The target is plastocyanin from Betaproteobacteria: MQRRPFFGLLALPVSAAALLAPRVGAQSRAPHEVTISGMQFMPAELQVQSGETVRWTNQEKRTSHSLLFADQPESERLLPGEHWERRFDQAGDYPYVCGPHPDMKGRILVR

The starting binder is a 120-residue nanobody: QVQLQESGGGLVQAGGSLRLSCAASGSDFTILNMGWYRQAPGKEREQVAGITLKGKTFYADSVKGRFTISRDNDTVYLQMNSLKPEDTAVYYCAALVVFPSSPSDLYLYWGQGTQVTVSS

Predicted complex (target, then binder):
């Protein structure tokens, strides 16, 4: 598509079309949610597409948790009410545990 | 089951070196990640270093450039150089494993710990 220069567009809002461009919104897709409550990850198994983000939210009243995957360092401890996010760019199987509570198990399946 | 056995701890002068070893034993497992944690008196356990099956390494900021993790099959090593009194702690080997009978379940195993003491 050819673009024509506009000589008389002095009052044109700068980047108005850029502000309406959906590219930033498309890249900020809502994350998939995992709730941490009752010493469990809910859902324990979650399937996502490559490039998507998962958010873990600790909804415990008193207990802190962490995310421990085999391919990266253990996350920081999540106090009650806190959340942690991870973007998954590579297809695969991503099992994880809570570091302090390794009987708490989860799994992210990335297509 | 998997058992982890640490060795190589001891007393060393500041600026010295130690090499820790941890051997995993048991039957029919795959270790996806091995590494080292440490716990000083009155402090929380912290991750020091880790290494994946493919050889990707991780280090705590406090040890980068001084510590080197390496892996040979089911044995992991931690070379600790330029040791400081702040490195004094019990060092624990940890392993994240899967078993063929349940390959989607990740299990965390710990060694009993080995004391490292760095005198000034």
């Amino acid at each position: 598509m050819q673009r024509r220069p506009f000589f008389g567009l002095l009052a044109l809002p700068v980047s108005a079309a850029a502000l309406l461009a959906p590219r930033v919104g498309a890249q900020s897709r809502a994350p998939h949610e995992v709730t941490i409550s009752g010493m469990q990850f809910m859902p324990a198994e979650l399937q996502v597409q490559s490039g998507e983000t998962v958010r873990w939210t600790n909804q415990e009243k008193r207990t802190s948790h962490s995310l421990l995957f085999a391919d990266q360092p253990e996350s920081e401890r999540l106090l009650p009410g806190e959340h942690w996010e991870r973007r998954f760019d590579q297809a695969g199987d991503y099992p994880y545990v809570c570091g302090p509570h390794p009987d708490m198990k989860g799994r992210i399946l990335v297509r | 089951q998997v058992q982890l056995q640490e060795s190589g701890g001891g007393l060393v002068q500041a600026g010295g070196s130690l090499r820790l070893s941890c051997a995993a034993s048991g039957s029919d497992f795959t270790i996806l990640n091995m590494g080292w944690y440490r716990q000083a008196p009155g402090k929380e356990r912290e991750q020091v270093a880790g290494i994946t099956l493919k050889g990707k390494t991780f280090y705590a900021d406090s040890v980068k450039g001084r510590f080197t993790i390496s892996r040979d099959n089911d044995t992991v090593y931690l070379q600790m150089n330029s040791l400081k009194p702040e490195d004094t702690a019990v060092y624990y080997c940890a392993a994240l494993v899967v078993f063929p009978s349940s390959p989607s379940d990740l299990y965390l195993y710990w060694g009993q710990g080995t004391q490292v003491t760095v005198s000034s």

The site combines target strand residues (Glu45, Pro95, Tyr96, Val97, Lys105, Arg107) with loop residues (Leu68 through Glu74, Arg77, Gly99, Pro102). At the start, the binder's CDR1 meets target Ala70, CDR2 lies against Asp71 to Pro73, and framework residues Tyr37 and Gln47 hydrogen-bond to Glu74. CDR3 covers the strands along with Leu68, Ala70 and Pro102. Numbering is sequential along each chain and follows no antibody scheme.

All structures and effects on binding here are a model's predictions, presumably reasonable but never measured. Each trial is compared with the working design, the best one up to that point.

## Trial 1: position 104

What does Ser104Arg do in CDR3? Computed binding goes up. The serine packed against target Arg107, and the arginine keeps that contact while adding a backbone hydrogen bond to it. This apparently outweighs both the closeness of like charges and the loss of binder Leu106's contact with target Val97. Arg104 joins the working design.

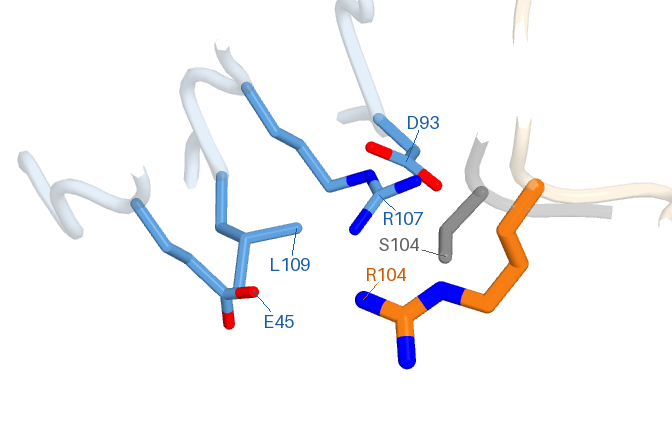
Ser104Arg near target Glu45, Asp93 and Arg107, with the old side chain gray, the new one orange and target residues blue. Here and below, any dashes link polar atoms that lie close in one sampled model; the text follows the consensus of the predictions, so the two can differ.

## Trial 2: position 96

How does Leu96Tyr, also in CDR3, fare? It brings a large predicted loss. The leucine packs against target Leu68 and Ala70, whereas the tyrosine variant cannot be placed reliably on the target. A rigid ring with a polar tip may fit poorly against this small nonpolar patch. Leu96 stays.

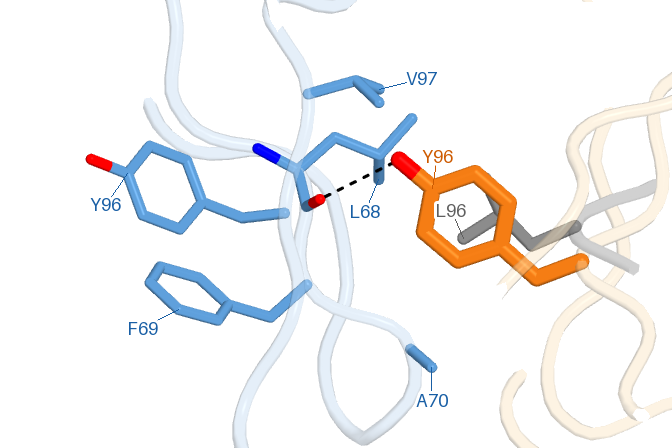
Leu96Tyr with target Leu68, Phe69, Ala70, Tyr96 and Val97.

## Trial 3: positions 104 and 106

What follows from Arg104Leu/Leu106Met? Computed binding is essentially unchanged. Leu104 gives up the backbone hydrogen bond to target Arg107, but removes the like-charge pairing and packs on both Asp93 and Arg107. Met106 reproduces the leucine's packing on target Pro95 and Tyr96 and its backbone hydrogen bond to Lys105. Gains and losses may cancel, and a positive charge at 104 seems dispensable in this combination. Neither mutation is kept.

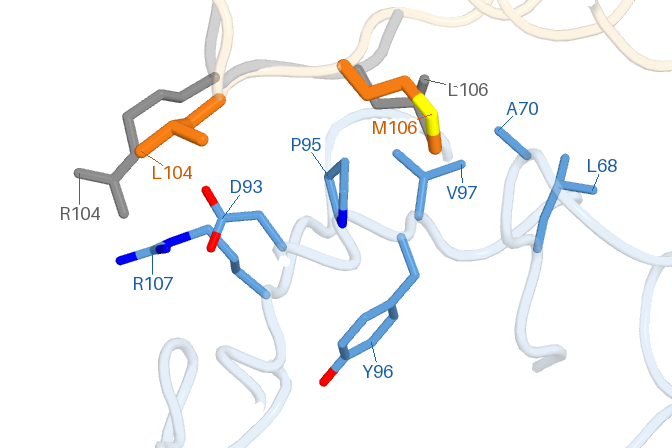
Arg104Leu/Leu106Met with target Asp93, Pro95, Tyr96, Val97 and Arg107.

## Trial 4: position 52

Does Thr52Val in CDR2 make a difference? The calculation has no real preference. Threonine and valine have nearly the same shape, and each rests against target Asp71, so the hydroxyl appears to contribute little. The working design retains Thr52.

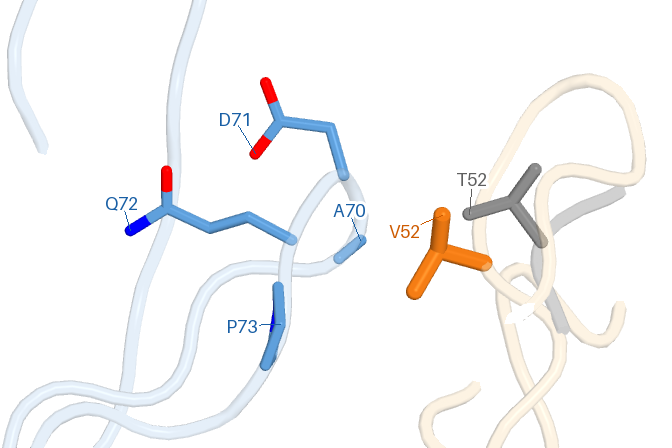
Thr52Val beside target Ala70 to Pro73.

## Trial 5: position 107

What is the effect of Tyr107Leu in CDR3? Computed binding goes down. The binder's tyrosine lies against target Lys105, which the leucine only grazes, and binder Asn33 also stops packing on target Ala70. An aromatic face probably suits the lysine's long, positively charged side chain better than a shorter aliphatic group does. Tyr107 remains.

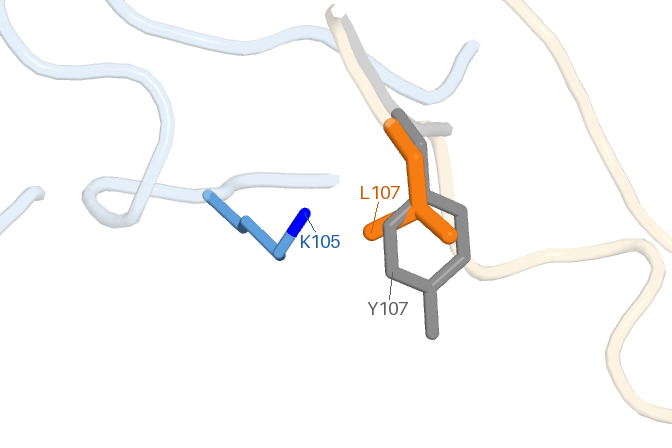
Tyr107Leu beside target Lys105.

## Trial 6: positions 96 and 105

How does the calculation treat Leu96Gln/Asp105Met? The pair is strongly disfavored. No dependable pose emerges, so only the old contacts can guide an explanation. Binder Asp105 hardly reached target Arg107, while Leu96 sat against target Leu68 and Ala70. A polar amide on that nonpolar patch is the likelier cause, although the two mutations are not separated. Both are dropped.

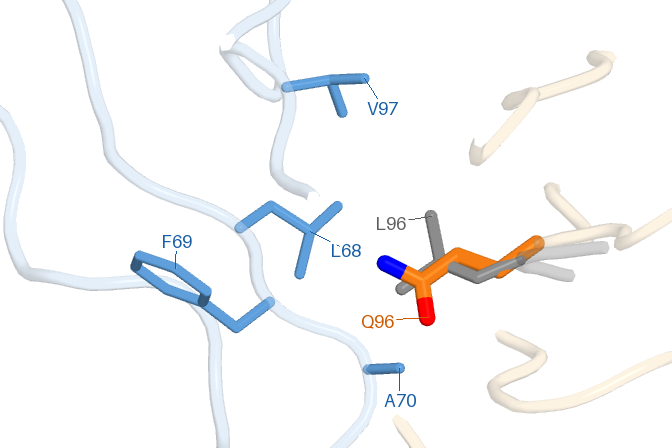
Leu96Gln with target Leu68, Phe69, Ala70 and Val97.

## Trial 7: positions 58 and 106

Where does Phe58Trp/Leu106Ile lead? The modelled interface improves. In CDR2, the working design's phenylalanine covers target Gln72 and Pro73, and the broader tryptophan extends to Asp71. Ile106 keeps the packing on target Pro95 and Tyr96 and the backbone hydrogen bond to Lys105, and also reaches Val97. Either added contact could account for the gain, and both mutations carry forward.

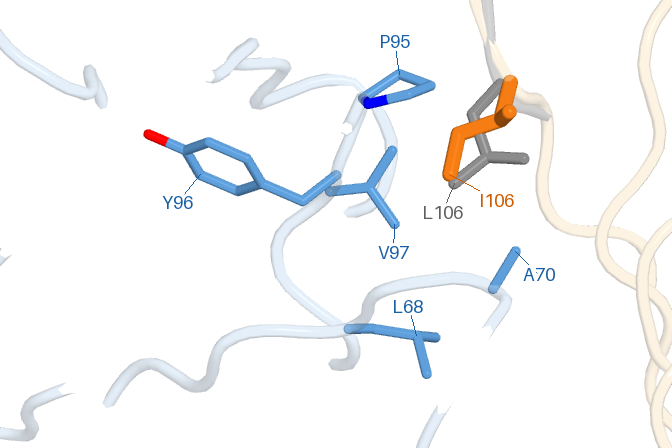
Leu106Ile with target Leu68, Ala70, Pro95, Tyr96 and Val97.

## Trial 8: positions 31 and 58

What comes of Ile31Phe/Trp58Tyr? Computed binding falls sharply. Tyr58 still packs on target Gln72 and Pro73 and adds a hydrogen bond to the Gln72 backbone, but it no longer covers Asp71. Binder Lys56 loses its hydrogen bond to the Asp71 backbone as well. A looser hold on this loop is a plausible cause. Neither residue at 31 touches the target steadily, though the phenylalanine could act indirectly by reshaping CDR1. The working design keeps Ile31 and Trp58.

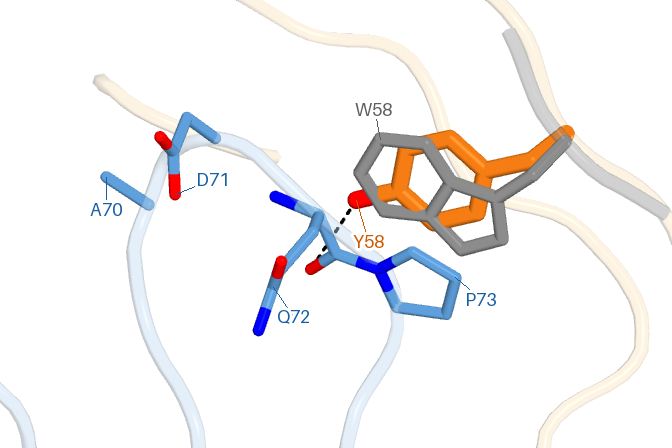
Trp58Tyr beside target Ala70, Asp71, Gln72 and Pro73.

## Trial 9: positions 32 and 106

How does Leu32Thr/Ile106Leu compare? The result is a predicted loss. In CDR1, Leu32 packs on target Ala70, and the shorter, more polar threonine scarcely reaches it. Leu106 gives up target Val97 while preserving the other contacts at that position. Both mutations thin the nonpolar packing, and this trial cannot divide the cost between them. Neither is adopted.

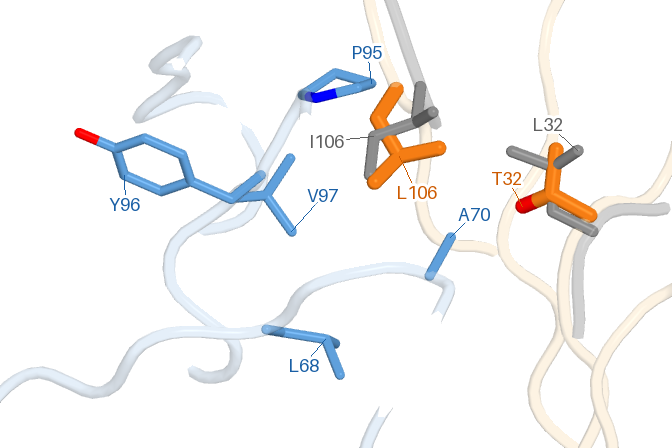
Leu32Thr/Ile106Leu with target Leu68, Ala70, Pro95, Tyr96 and Val97.

## Trial 10: positions 96 and 106

What happens with Leu96Arg/Ile106Val? The modelled interface deteriorates badly. The variant's placement is too uncertain to yield contacts. Arginine would bring a long, charged side chain to target Leu68 and Ala70, and valine would offer less surface to target Pro95, Tyr96 and Val97. Earlier results point toward position 96, without clearing the valine. The working design stands.

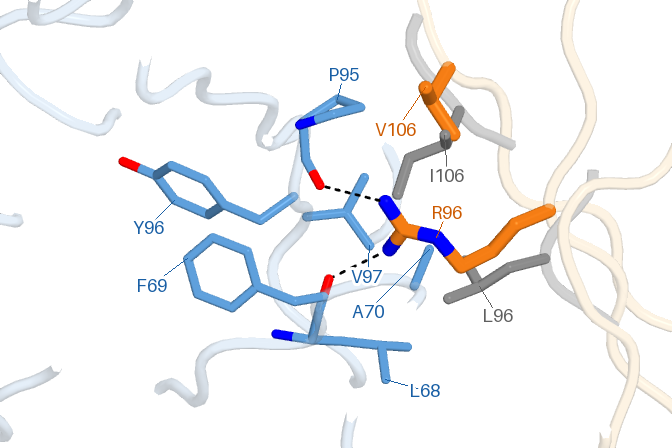
Leu96Arg/Ile106Val with target Leu68 to Ala70 and Pro95 to Val97.

## Trial 11: position 106

What does Ile106Met do on its own? Computed binding stays about level. Methionine packs on target Pro95 and Tyr96 and preserves the backbone hydrogen bond to Lys105, but misses Val97. That contact therefore looks optional when a flexible nonpolar side chain covers the rest. Ile106 is retained.

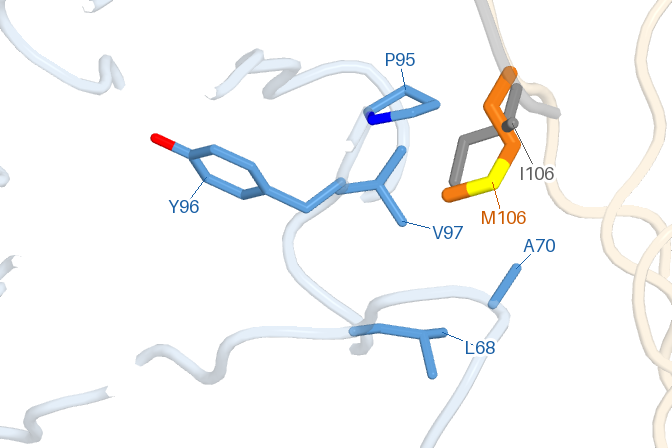
Ile106Met with target Leu68, Ala70, Pro95, Tyr96 and Val97.

## Trial 12: positions 33 and 106

How is Asn33Thr/Ile106Leu judged? The pair is favored by the calculation. In CDR1, Thr33 packs on target Ala70 and hydrogen-bonds to its backbone, just as the asparagine did. Leu106 lets go of target Val97, and binder Thr52 stops packing on target Asp71, so the contacts do not explain the gain.

Ile106Leu has now appeared in both a loss and a gain. This suggests that its partners, Leu32Thr and Asn33Thr, set the direction, though neither is tested alone. Thr33 and Leu106 enter the working design.

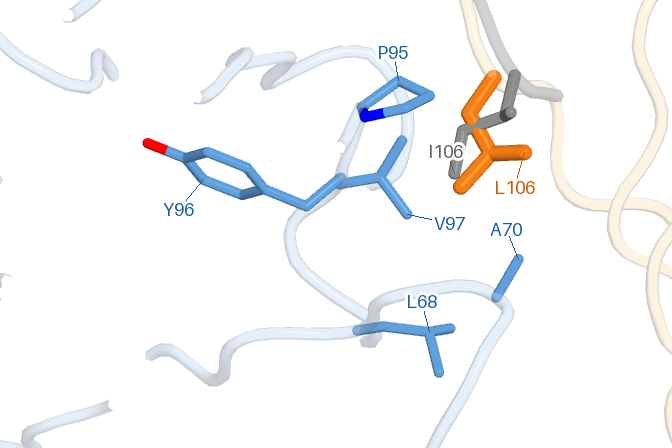
Ile106Leu with target Leu68, Ala70, Pro95, Tyr96 and Val97.

## Trial 13: positions 58 and 96

What is the outcome of Trp58Ser/Leu96Asp? Computed binding drops steeply. The model finds no trustworthy arrangement of the two proteins. Serine is too small to replace the tryptophan's cover over target Asp71 to Pro73, and aspartate would be costly to bury against target Leu68 and Ala70. Either could be enough to explain the loss, and both are discarded.

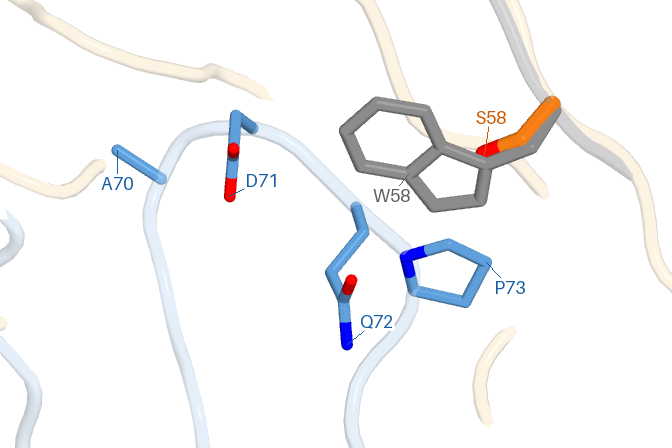
Trp58Ser beside target Ala70 to Pro73, with the variant laid onto the earlier design's pose.

## Trial 14: position 106

What does Leu106Phe bring? The calculation disfavors it heavily. Phenylalanine keeps the backbone hydrogen bond to target Lys105 and the packing on Pro95, but trades Tyr96 for Ala70. Leucine, isoleucine and methionine all reach Tyr96, so the rigid ring probably cannot settle into the space they use. Being hydrophobic is apparently not enough here, and Leu106 stays.

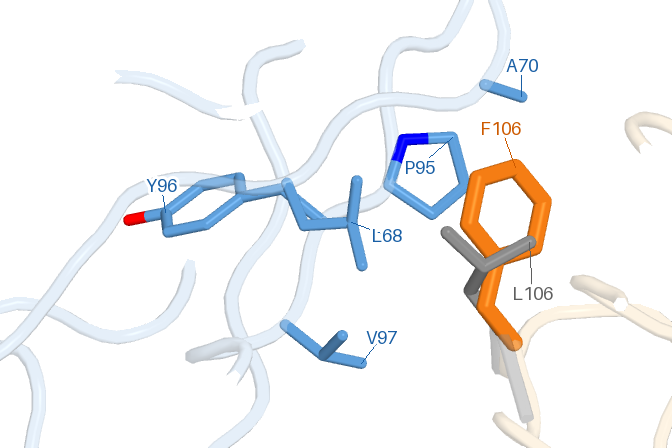
Leu106Phe with target Leu68, Ala70, Pro95, Tyr96 and Val97.

## Trial 15: positions 58 and 96

How does Trp58Leu/Leu96Trp turn out? The predicted loss is large. Although the exchange preserves the binder's composition, it leaves the pose unresolved. Leucine would offer less surface to target Asp71 to Pro73, and tryptophan may crowd target Leu68 and Ala70, as tyrosine may have done. The two effects cannot be separated, and the working design is unchanged.

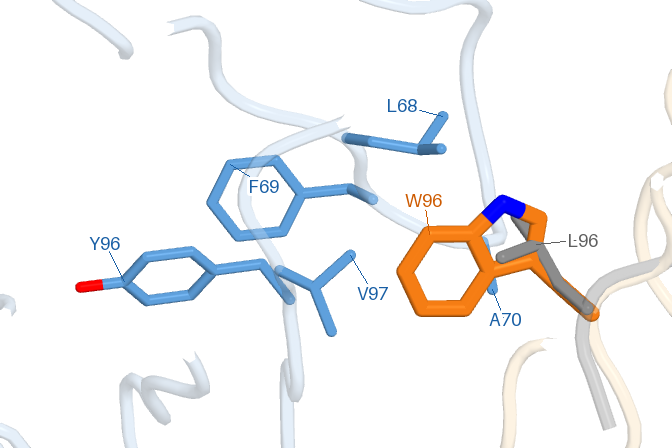
Leu96Trp with target Leu68, Phe69, Ala70, Tyr96 and Val97.

## Trial 16: positions 105 and 108

What results from Asp105Asn/Leu108Arg in CDR3? The modelled interface deteriorates. Binder Asn105 packs on target Lys105, which the aspartate only brushed. Arg108 keeps the leucine's contact with target Leu68 and forms a salt bridge with Glu74, but leaves Pro102. Elsewhere, binder Thr52 regains target Asp71, while binder Arg104 loses a salt bridge to target Glu45 that is present in the working design.

One ion pair thus replaces another, and nonpolar contact with the proline is lost, which may explain the decline. Neither mutation is carried forward.

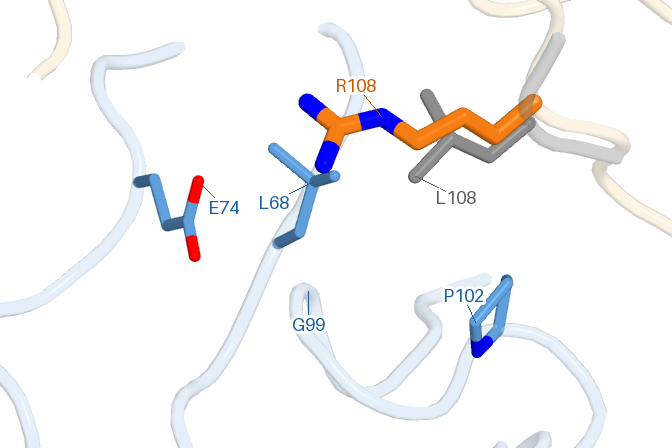
Leu108Arg with target Leu68, Glu74, Gly99 and Pro102.

## What the target wants

The best design overall comes from trial 12: QVQLQESGGGLVQAGGSLRLSCAASGSDFTILTMGWYRQAPGKEREQVAGITLKGKTWYADSVKGRFTISRDNDTVYLQMNSLKPEDTAVYYCAALVVFPSSPRDLYLYWGQGTQVTVSS

It differs from the start by Asn33Thr/Phe58Trp/Ser104Arg, with position 106 back at leucine. Its computed binding is far better than the starting design's, and its interface is predicted with confidence.

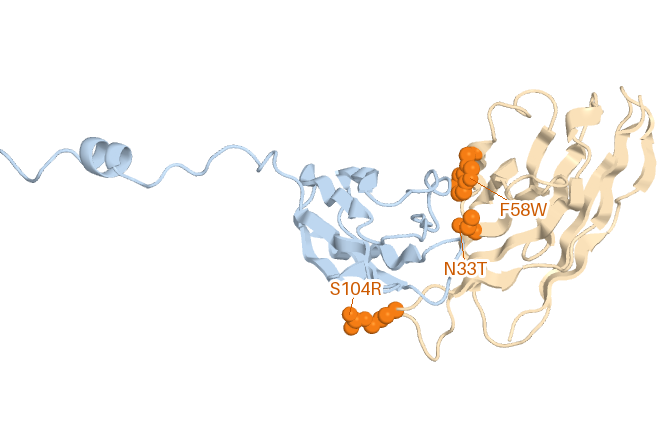
The whole final complex, with the target pale blue, the binder pale orange and side chains that differ from the start as orange spheres.

The predictions favor aliphatic side chains on the target's nonpolar patches. Binder Leu96 on target Leu68 and Ala70 looks least replaceable, since every variant with an aromatic, polar or charged residue there lacks a reliable pose, although only tyrosine is tried alone. Binder position 106 accepts leucine, isoleucine or methionine against target Pro95 and Tyr96, with a backbone hydrogen bond to Lys105. Binder Leu32 on target Ala70 and Leu108 on target Leu68 and Pro102 also seem worth keeping, on the evidence of paired mutations.

Along the target's loop, the favored design has a broad tryptophan at 58 over Asp71 to Pro73 and a threonine at 33 bonded to the Ala70 backbone. Binder Lys56 bonds to the Asp71 backbone, and Tyr37 and Gln47 hold Glu74, though these three are never varied. At the strands, the predictions prefer tyrosine to leucine at binder position 107, against target Lys105. They also prefer arginine to serine at 104, where it packs on target Arg107 and pairs with Glu45, although leucine does about as well alongside Met106.

The calculations argue against rings at 96 or 106, polarity or charge at 96, and probably smaller side chains at 32 or 58. They also warn against giving up packing for a new hydrogen bond or salt bridge, since both variants that do so at 58 and 108 show a predicted loss.